# An antibody Fv against a stress-response A/B barrel protein

The target is a stress-response A/B barrel domain-containing protein from Desulfovibrionaceae.

Target sequence: MLKHIVWWTLKDEAEGATGAENGRKMLEMLRGLEGRIPSLRSIDVSMEFLGSTTEPCQIILLSTHDDAEGLKAYAEHPEHMKCVEFIKKIVASRKAIDFIV

Starting Fv, with heavy (HC) and light (LC) chains each numbered sequentially: VH: DVQLQESGPSLVKPSQTLSLTCSVTGDSVDNDSWSWIRKFPGNRLEYMGFVLESGKPFYNPSLKSRISITRDTSKNQYYLDLNSVTTEDTATYYCANISLSYWGQGTLVTVSA VL: DIVLTQSPATLSVTPGNSVSLSCRASQSIIKYLHWYQQKSHESPRLLIKYASILQSGIPSRFSGSGSGTDFTLSINSVETEDFGMYFCQQVLKRPGTFGGGTKLEIK

Computed backbone of the complex, before any changes:
């Protein structure tokens, strides 16, 4: 099983909206992928962070996939690409970790 | 290795509820998403639905509100309930993981008056 | 709904010859197609993911090709253990619909 973790910081303003407004839209779009993409086993998305958080982060995603082929199928899926097109316009930074368990 | 086994009745009367159990061994039922598929006489396969790791189910619209898929972590099992069956629901029923890489052996269920 | 049409319905072949099985989708599914084999009295077995990716433990005489709406499963030099049913499944949208199957039988 492969776990995919991505976290982002957002532009202060983009697409006629604040970072907070864009983050909430991004959260809804990403959560909406649940059950829509066959290679996406699970997805968790949050904008709620504890004070113990040390990394700059405004939104985080954790997804699971069967393997690297499943992650690639998710990444290239038309429904996911719709999210990517919006995210590109509003994101300031992105980091990702992919690991096998 | 993951192994799946269907169990339940082989004969159900029309208008009754068809209830099947899938027992999972070799992994926890919480560690994957789980499906039900059926094969009709004449070899047509139908993907009936699945339950995600979160416990959220998704169903084939063709089954409307007749279908329920649930799980029980304490028994390491998941279940199919199909309400108001007719003779057209006669099929071999398979449990499988969501990616269909692991399948049970299948169980024939006949719906007959 | 995405409809998959498999042809031919039945294919008779002498062991040692090569065959191709067709799966046609009613709309583009890009490469989101899987192939399965089902022998008598067995559960389905996944052969190929995403049109062309051969799964571990599947003999190299099996291969898949195609994209968009037209897909092919090829078996080079058919062996007696290959006879049975073959199904395609679209994995672009849920529910993942199946084709009607092709029966591969001995000539």

All structures and binding effects described here are computed predictions, not measurements.

## The light-chain edge and the target's strand

The predicted effect of LC I30->K with LC Y32->H is a large decrease in binding. In the starting design, LC I30 rests on target P78, while LC Y32 lies against target A73 and H77 and hydrogen-bonds to their backbone. The variant cannot be placed reliably, so its contacts are unknown.

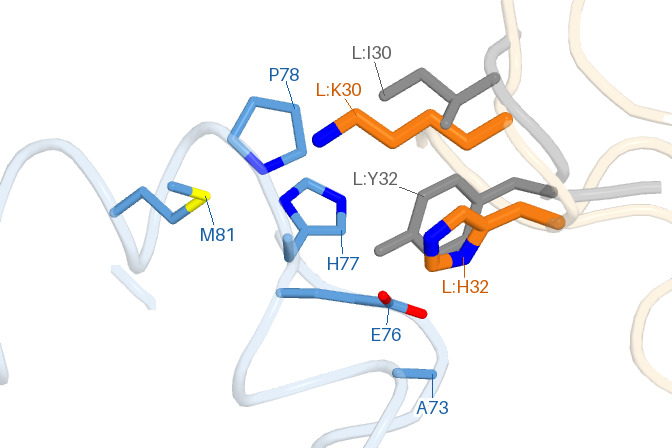
LC Y32->H and LC I30->K near target A73, H77 and P78, with old side chains gray, new ones orange and target residues blue. These views use one predicted model apiece and draw its polar contacts as dashes; the discussion ignores those that don't recur across predictions.

If the binder takes on HC E53->I and HC I98->L, its engagement is predicted to strengthen. HC 53 trades a salt bridge with target R41 for packing against neighboring S42. HC L98 newly grazes target P38 and L40, and HC S33 gains a hydrogen bond to the R41 backbone. A closer fit may outweigh the lost charge pair. Both changes are kept.

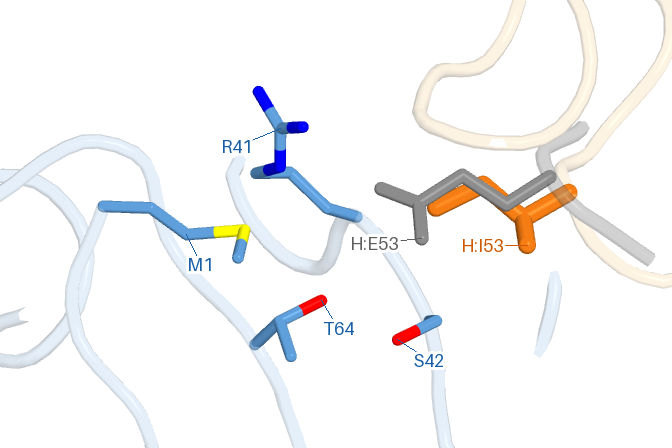
HC E53->I beside target R41 and S42.

## CDR-H2 and the light-chain rim

The variant with HC L52->R and HC F58->S is predicted to bind less avidly than the best design so far. The arginine adds a salt bridge to existing packing on target E34, but the serine loses the ring's contact with G35. Hydrogen bonds from HC S33 to target R41 and HC S54 to target E34 also disappear, and the new charge pair apparently cannot compensate.

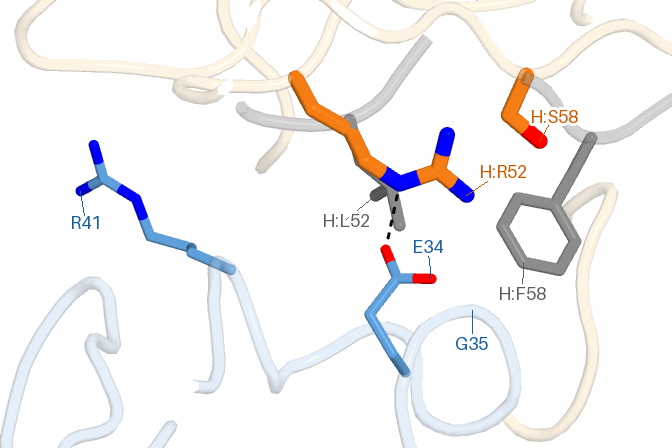
HC L52->R and HC F58->S near target E34 and G35.

If HC K56->L, LC K31->Q and LC K93->Q are introduced, the prediction is impaired binding. The leucine packs against target E34, which the lysine only brushed, and LC 93 makes no lasting contact either way. LC Q31 escapes the like charge of target K72 but forfeits a salt bridge with E76, a possible source of the decline.

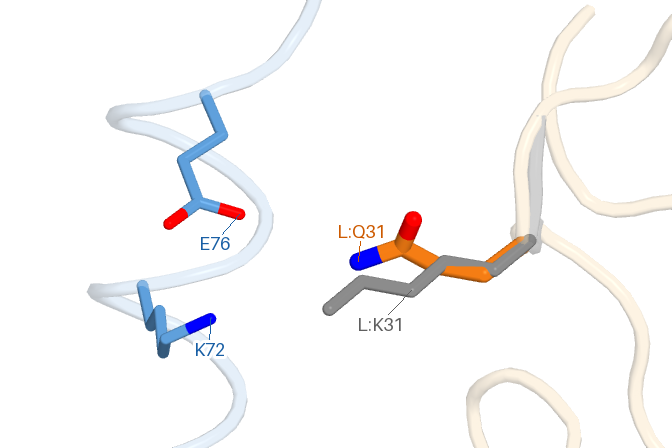
LC K31->Q beside target K72 and E76.

For HC I53->A with LC I53->P, the computed change in binding is a decrease. Alanine is too short to keep the contact with target S42, although HC D32 gains packing on R41. Proline still meets target E69, as isoleucine did, but might strain its own loop.

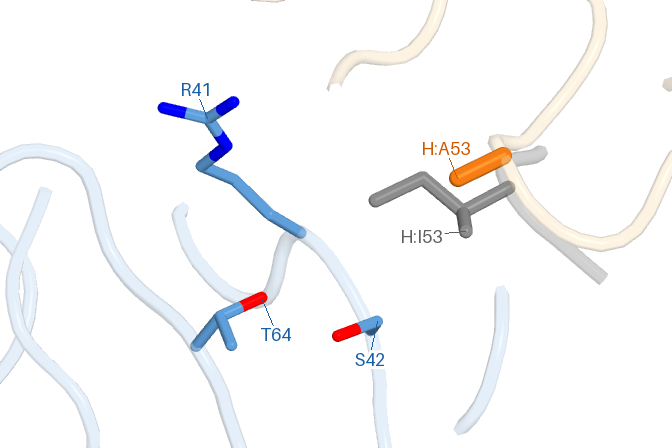
HC I53->A near target R41 and S42.

With HC N31->D and LC Y50->I, engagement is expected to be greatly impaired. HC 31 loses its backbone hydrogen bond to target R41 and forms no salt bridge, despite its new charge. HC S33 also loses its bond to R41. LC I50 reaches only target A73, where tyrosine covered E69 too. A new hydrogen bond from LC Y32 to the target's E76 backbone seems insufficient to offset these losses.

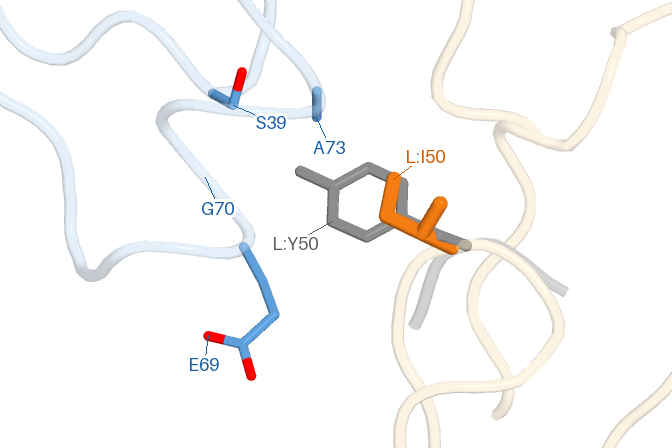
LC Y50->I near target E69 and A73.

## The loop around target P38

The variant carrying HC S33->A and LC R94->Y is predicted to bind about as well as the best design so far. Alanine gives up the hydrogen bond to the target's R41 backbone, while tyrosine extends packing from P38 to G35 and R36. Loss and gain may cancel, and neither change is kept.

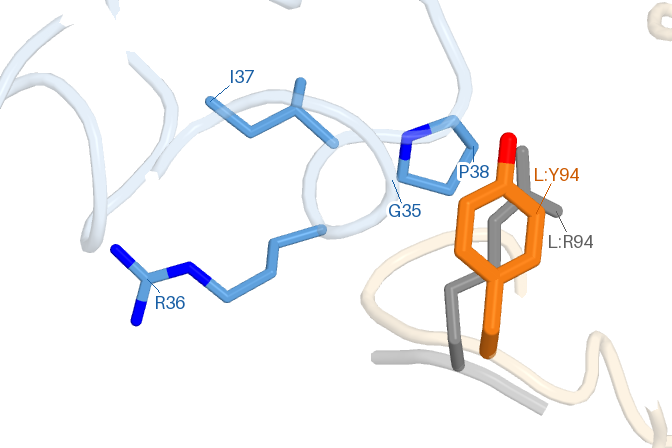
LC R94->Y along target G35, R36 and P38.

If HC S33->R and LC R94->L are introduced, the predicted verdict is improvement. Instead of bonding to the target's R41 backbone, HC R33 packs on R41 and hydrogen-bonds to the backbone of P38 and L40. Arginine's reach and multiple donors suit a loop's exposed carbonyls. LC L94 adds target G35 to the existing P38 contact, and HC I53 gains packing on R41. Both changes carry forward.

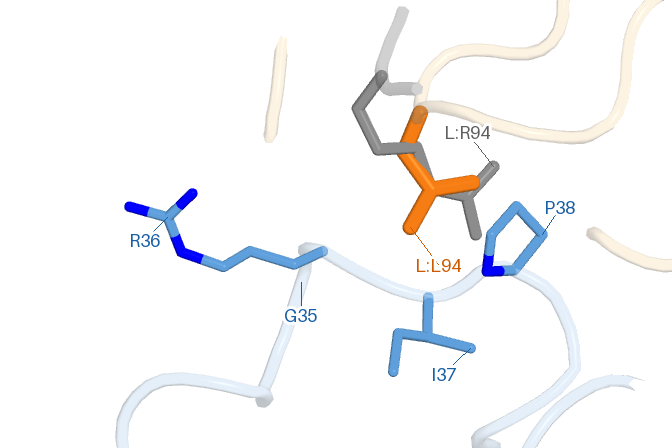
LC R94->L beside target G35 and P38.

The predicted result of HC K56->R, HC S101->K and LC G96->L is an increase in binding. None of these positions held a lasting contact just before. Now HC R56 forms a salt bridge with target E34, while HC K101 stays unengaged. LC L96 and HC L98 settle on target P38, whose nonpolar ring suits leucine, although LC L94 loses its packing. All three changes are retained.

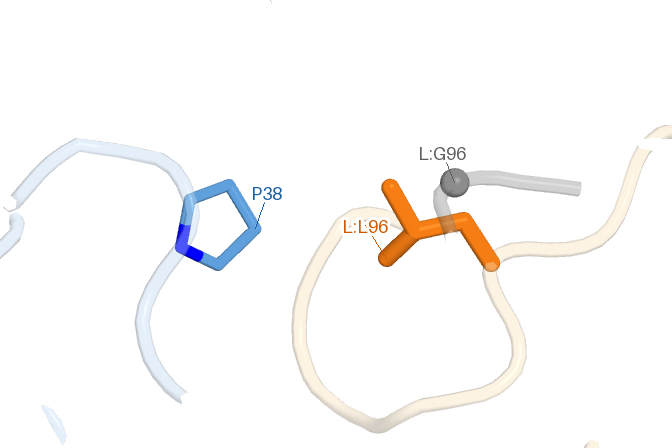
LC G96->L next to target P38.

If the binder takes on HC F50->L, HC F58->M and LC I30->L, engagement is expected to be preserved. HC 50 loses a marginal contact with target G35, while HC M58 and LC L30 maintain packing on target G35 and P78, respectively. These sites seem to tolerate similar nonpolar residues. New contacts elsewhere, including a salt bridge from LC K49 to target E69, bring no net benefit, and the changes are dropped.

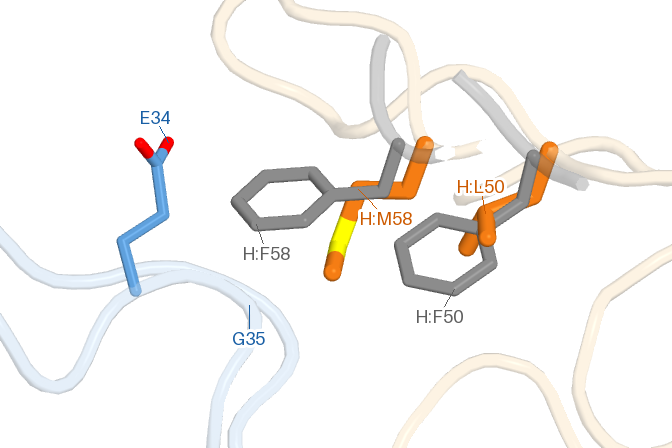
HC F58->M and HC F50->L near target E34 and G35.

The variant with HC R33->S, LC I30->G and LC L96->T is predicted to bind far less avidly than the best design so far. Serine recovers its bond to target R41 but gives up those to P38 and L40. LC 30 leaves target P78, LC 96 and HC L98 leave P38, and HC F58 leaves G35. Gains elsewhere, including polar contacts with target D66 and D67, apparently cannot replace so much packing.

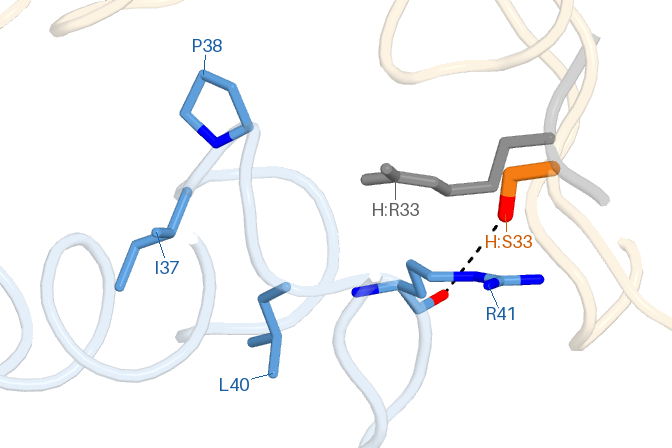
HC R33->S near target P38, L40 and R41.

If HC R56->Y and LC L96->H are introduced, binding is expected to suffer greatly. Target E34 loses both its salt bridge with HC 56 and its hydrogen bond with HC S54, though HC F50 gains packing on G35. Histidine still contacts target P38 but, being more polar, may suit it less than leucine.

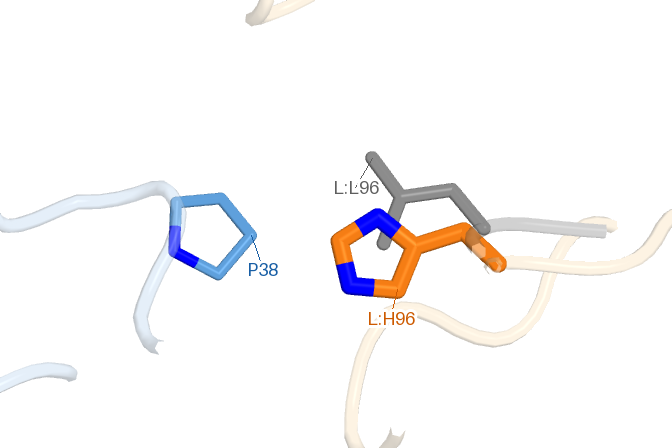
LC L96->H against target P38.

## The flanks at target G35 and H77

For HC L52->V with LC K31->Y, the computed change in binding is an increase. The smaller valine keeps contact with target E34 but releases G35, where HC F50 now packs. LC K31 has no lasting contact by this stage, whereas tyrosine hydrogen-bonds to target E76 without placing a positive charge near K72. Both changes are adopted.

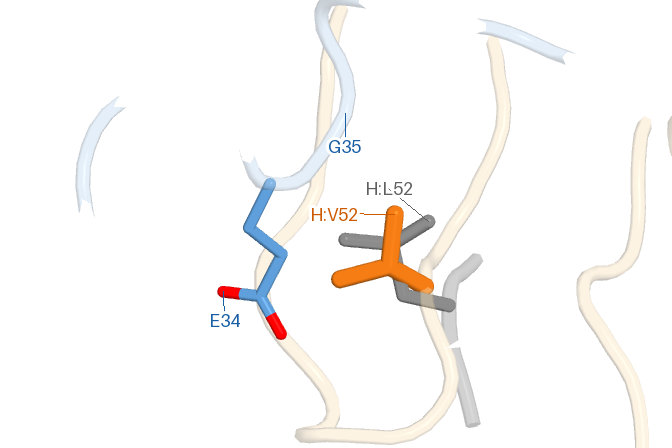
HC L52->V beside target E34 and G35.

With HC F50->D and HC L98->G, engagement is predicted to weaken. The two positions lose their packing on target G35 and P38, respectively. HC R33 gains packing on P38 but loses its bond to the L40 backbone. Stripping nonpolar cover from this loop probably explains the decline.

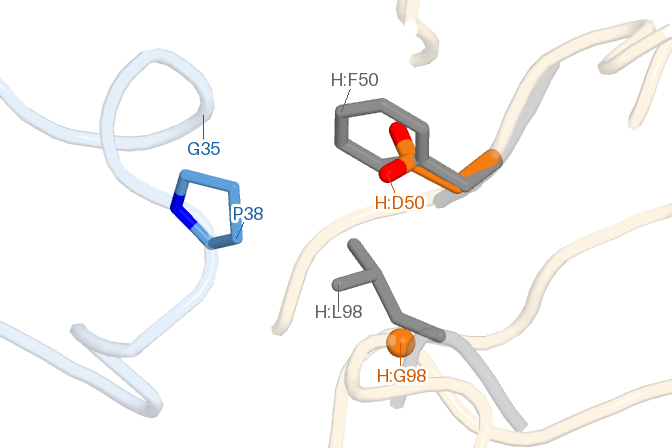
HC F50->D and HC L98->G near target G35 and P38.

The variant with LC Y32->E and LC L92->Q is expected to bind less avidly than the best design so far. Glutamine keeps leucine's backbone hydrogen bond to target H77 and its packing on H77 and P78. Glutamate only skims target A73 and H77, losing tyrosine's packing and hydrogen bonds. That is the likelier cause, and new contacts with target D67 and G70 do not make up for it.

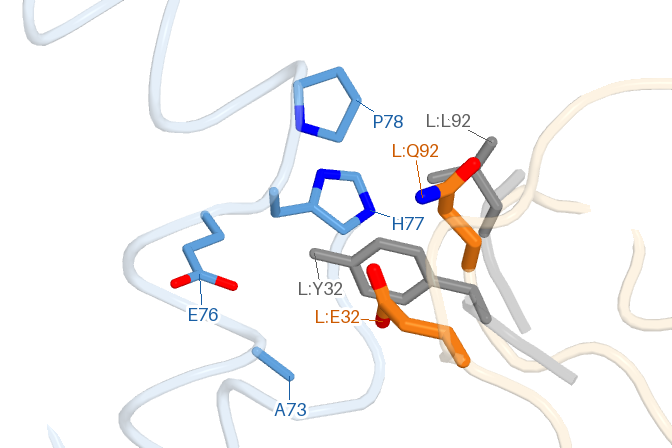
LC L92->Q and LC Y32->E near target A73, H77 and P78.

## What the target asks of a binder

The best design overall carries HC S33->R, L52->V, E53->I, K56->R, I98->L and S101->K, with LC K31->Y, R94->L and G96->L. It is predicted to bind far better than the start, with a confidently modelled interface.

Final sequence: VH: DVQLQESGPSLVKPSQTLSLTCSVTGDSVDNDRWSWIRKFPGNRLEYMGFVVISGRPFYNPSLKSRISITRDTSKNQYYLDLNSVTTEDTATYYCANLSLKYWGQGTLVTVSA VL: DIVLTQSPATLSVTPGNSVSLSCRASQSIIYYLHWYQQKSHESPRLLIKYASILQSGIPSRFSGSGSGTDFTLSINSVETEDFGMYFCQQVLKLPLTFGGGTKLEIK

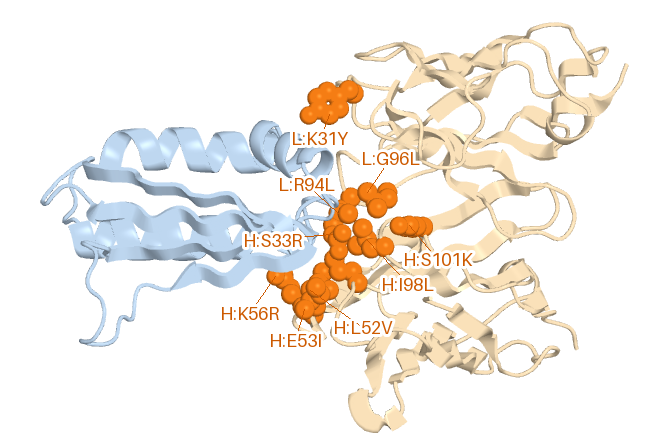
The final complex, with the target pale blue, the binder pale orange and side chains that differ from the start as orange spheres.

Because changes always came in groups, individual preferences are inferences. On the target's loop, the predictions favor leucines at HC 98 and LC 96 against P38, nonpolar cover for G35 from HC 50 and 58, and arginine at HC 33 to bond with the backbone. Target R41 is met by the HC N31 backbone, the charge of HC D32 and the bulk of HC I53. Target E34 suits HC V52 and the hydroxyl of HC S54. Arginine is favored at HC 56, although its salt bridge does not persist in the final model.

Along the target's E69 to P78 stretch, the predictions favor tyrosines at LC 31, 32 and 50 and aliphatic residues at LC 30, 53 and 92. They argue against shrinking the side chains that cover G35, P38 and P78, replacing LC Y32, or adding charge at the expense of packing.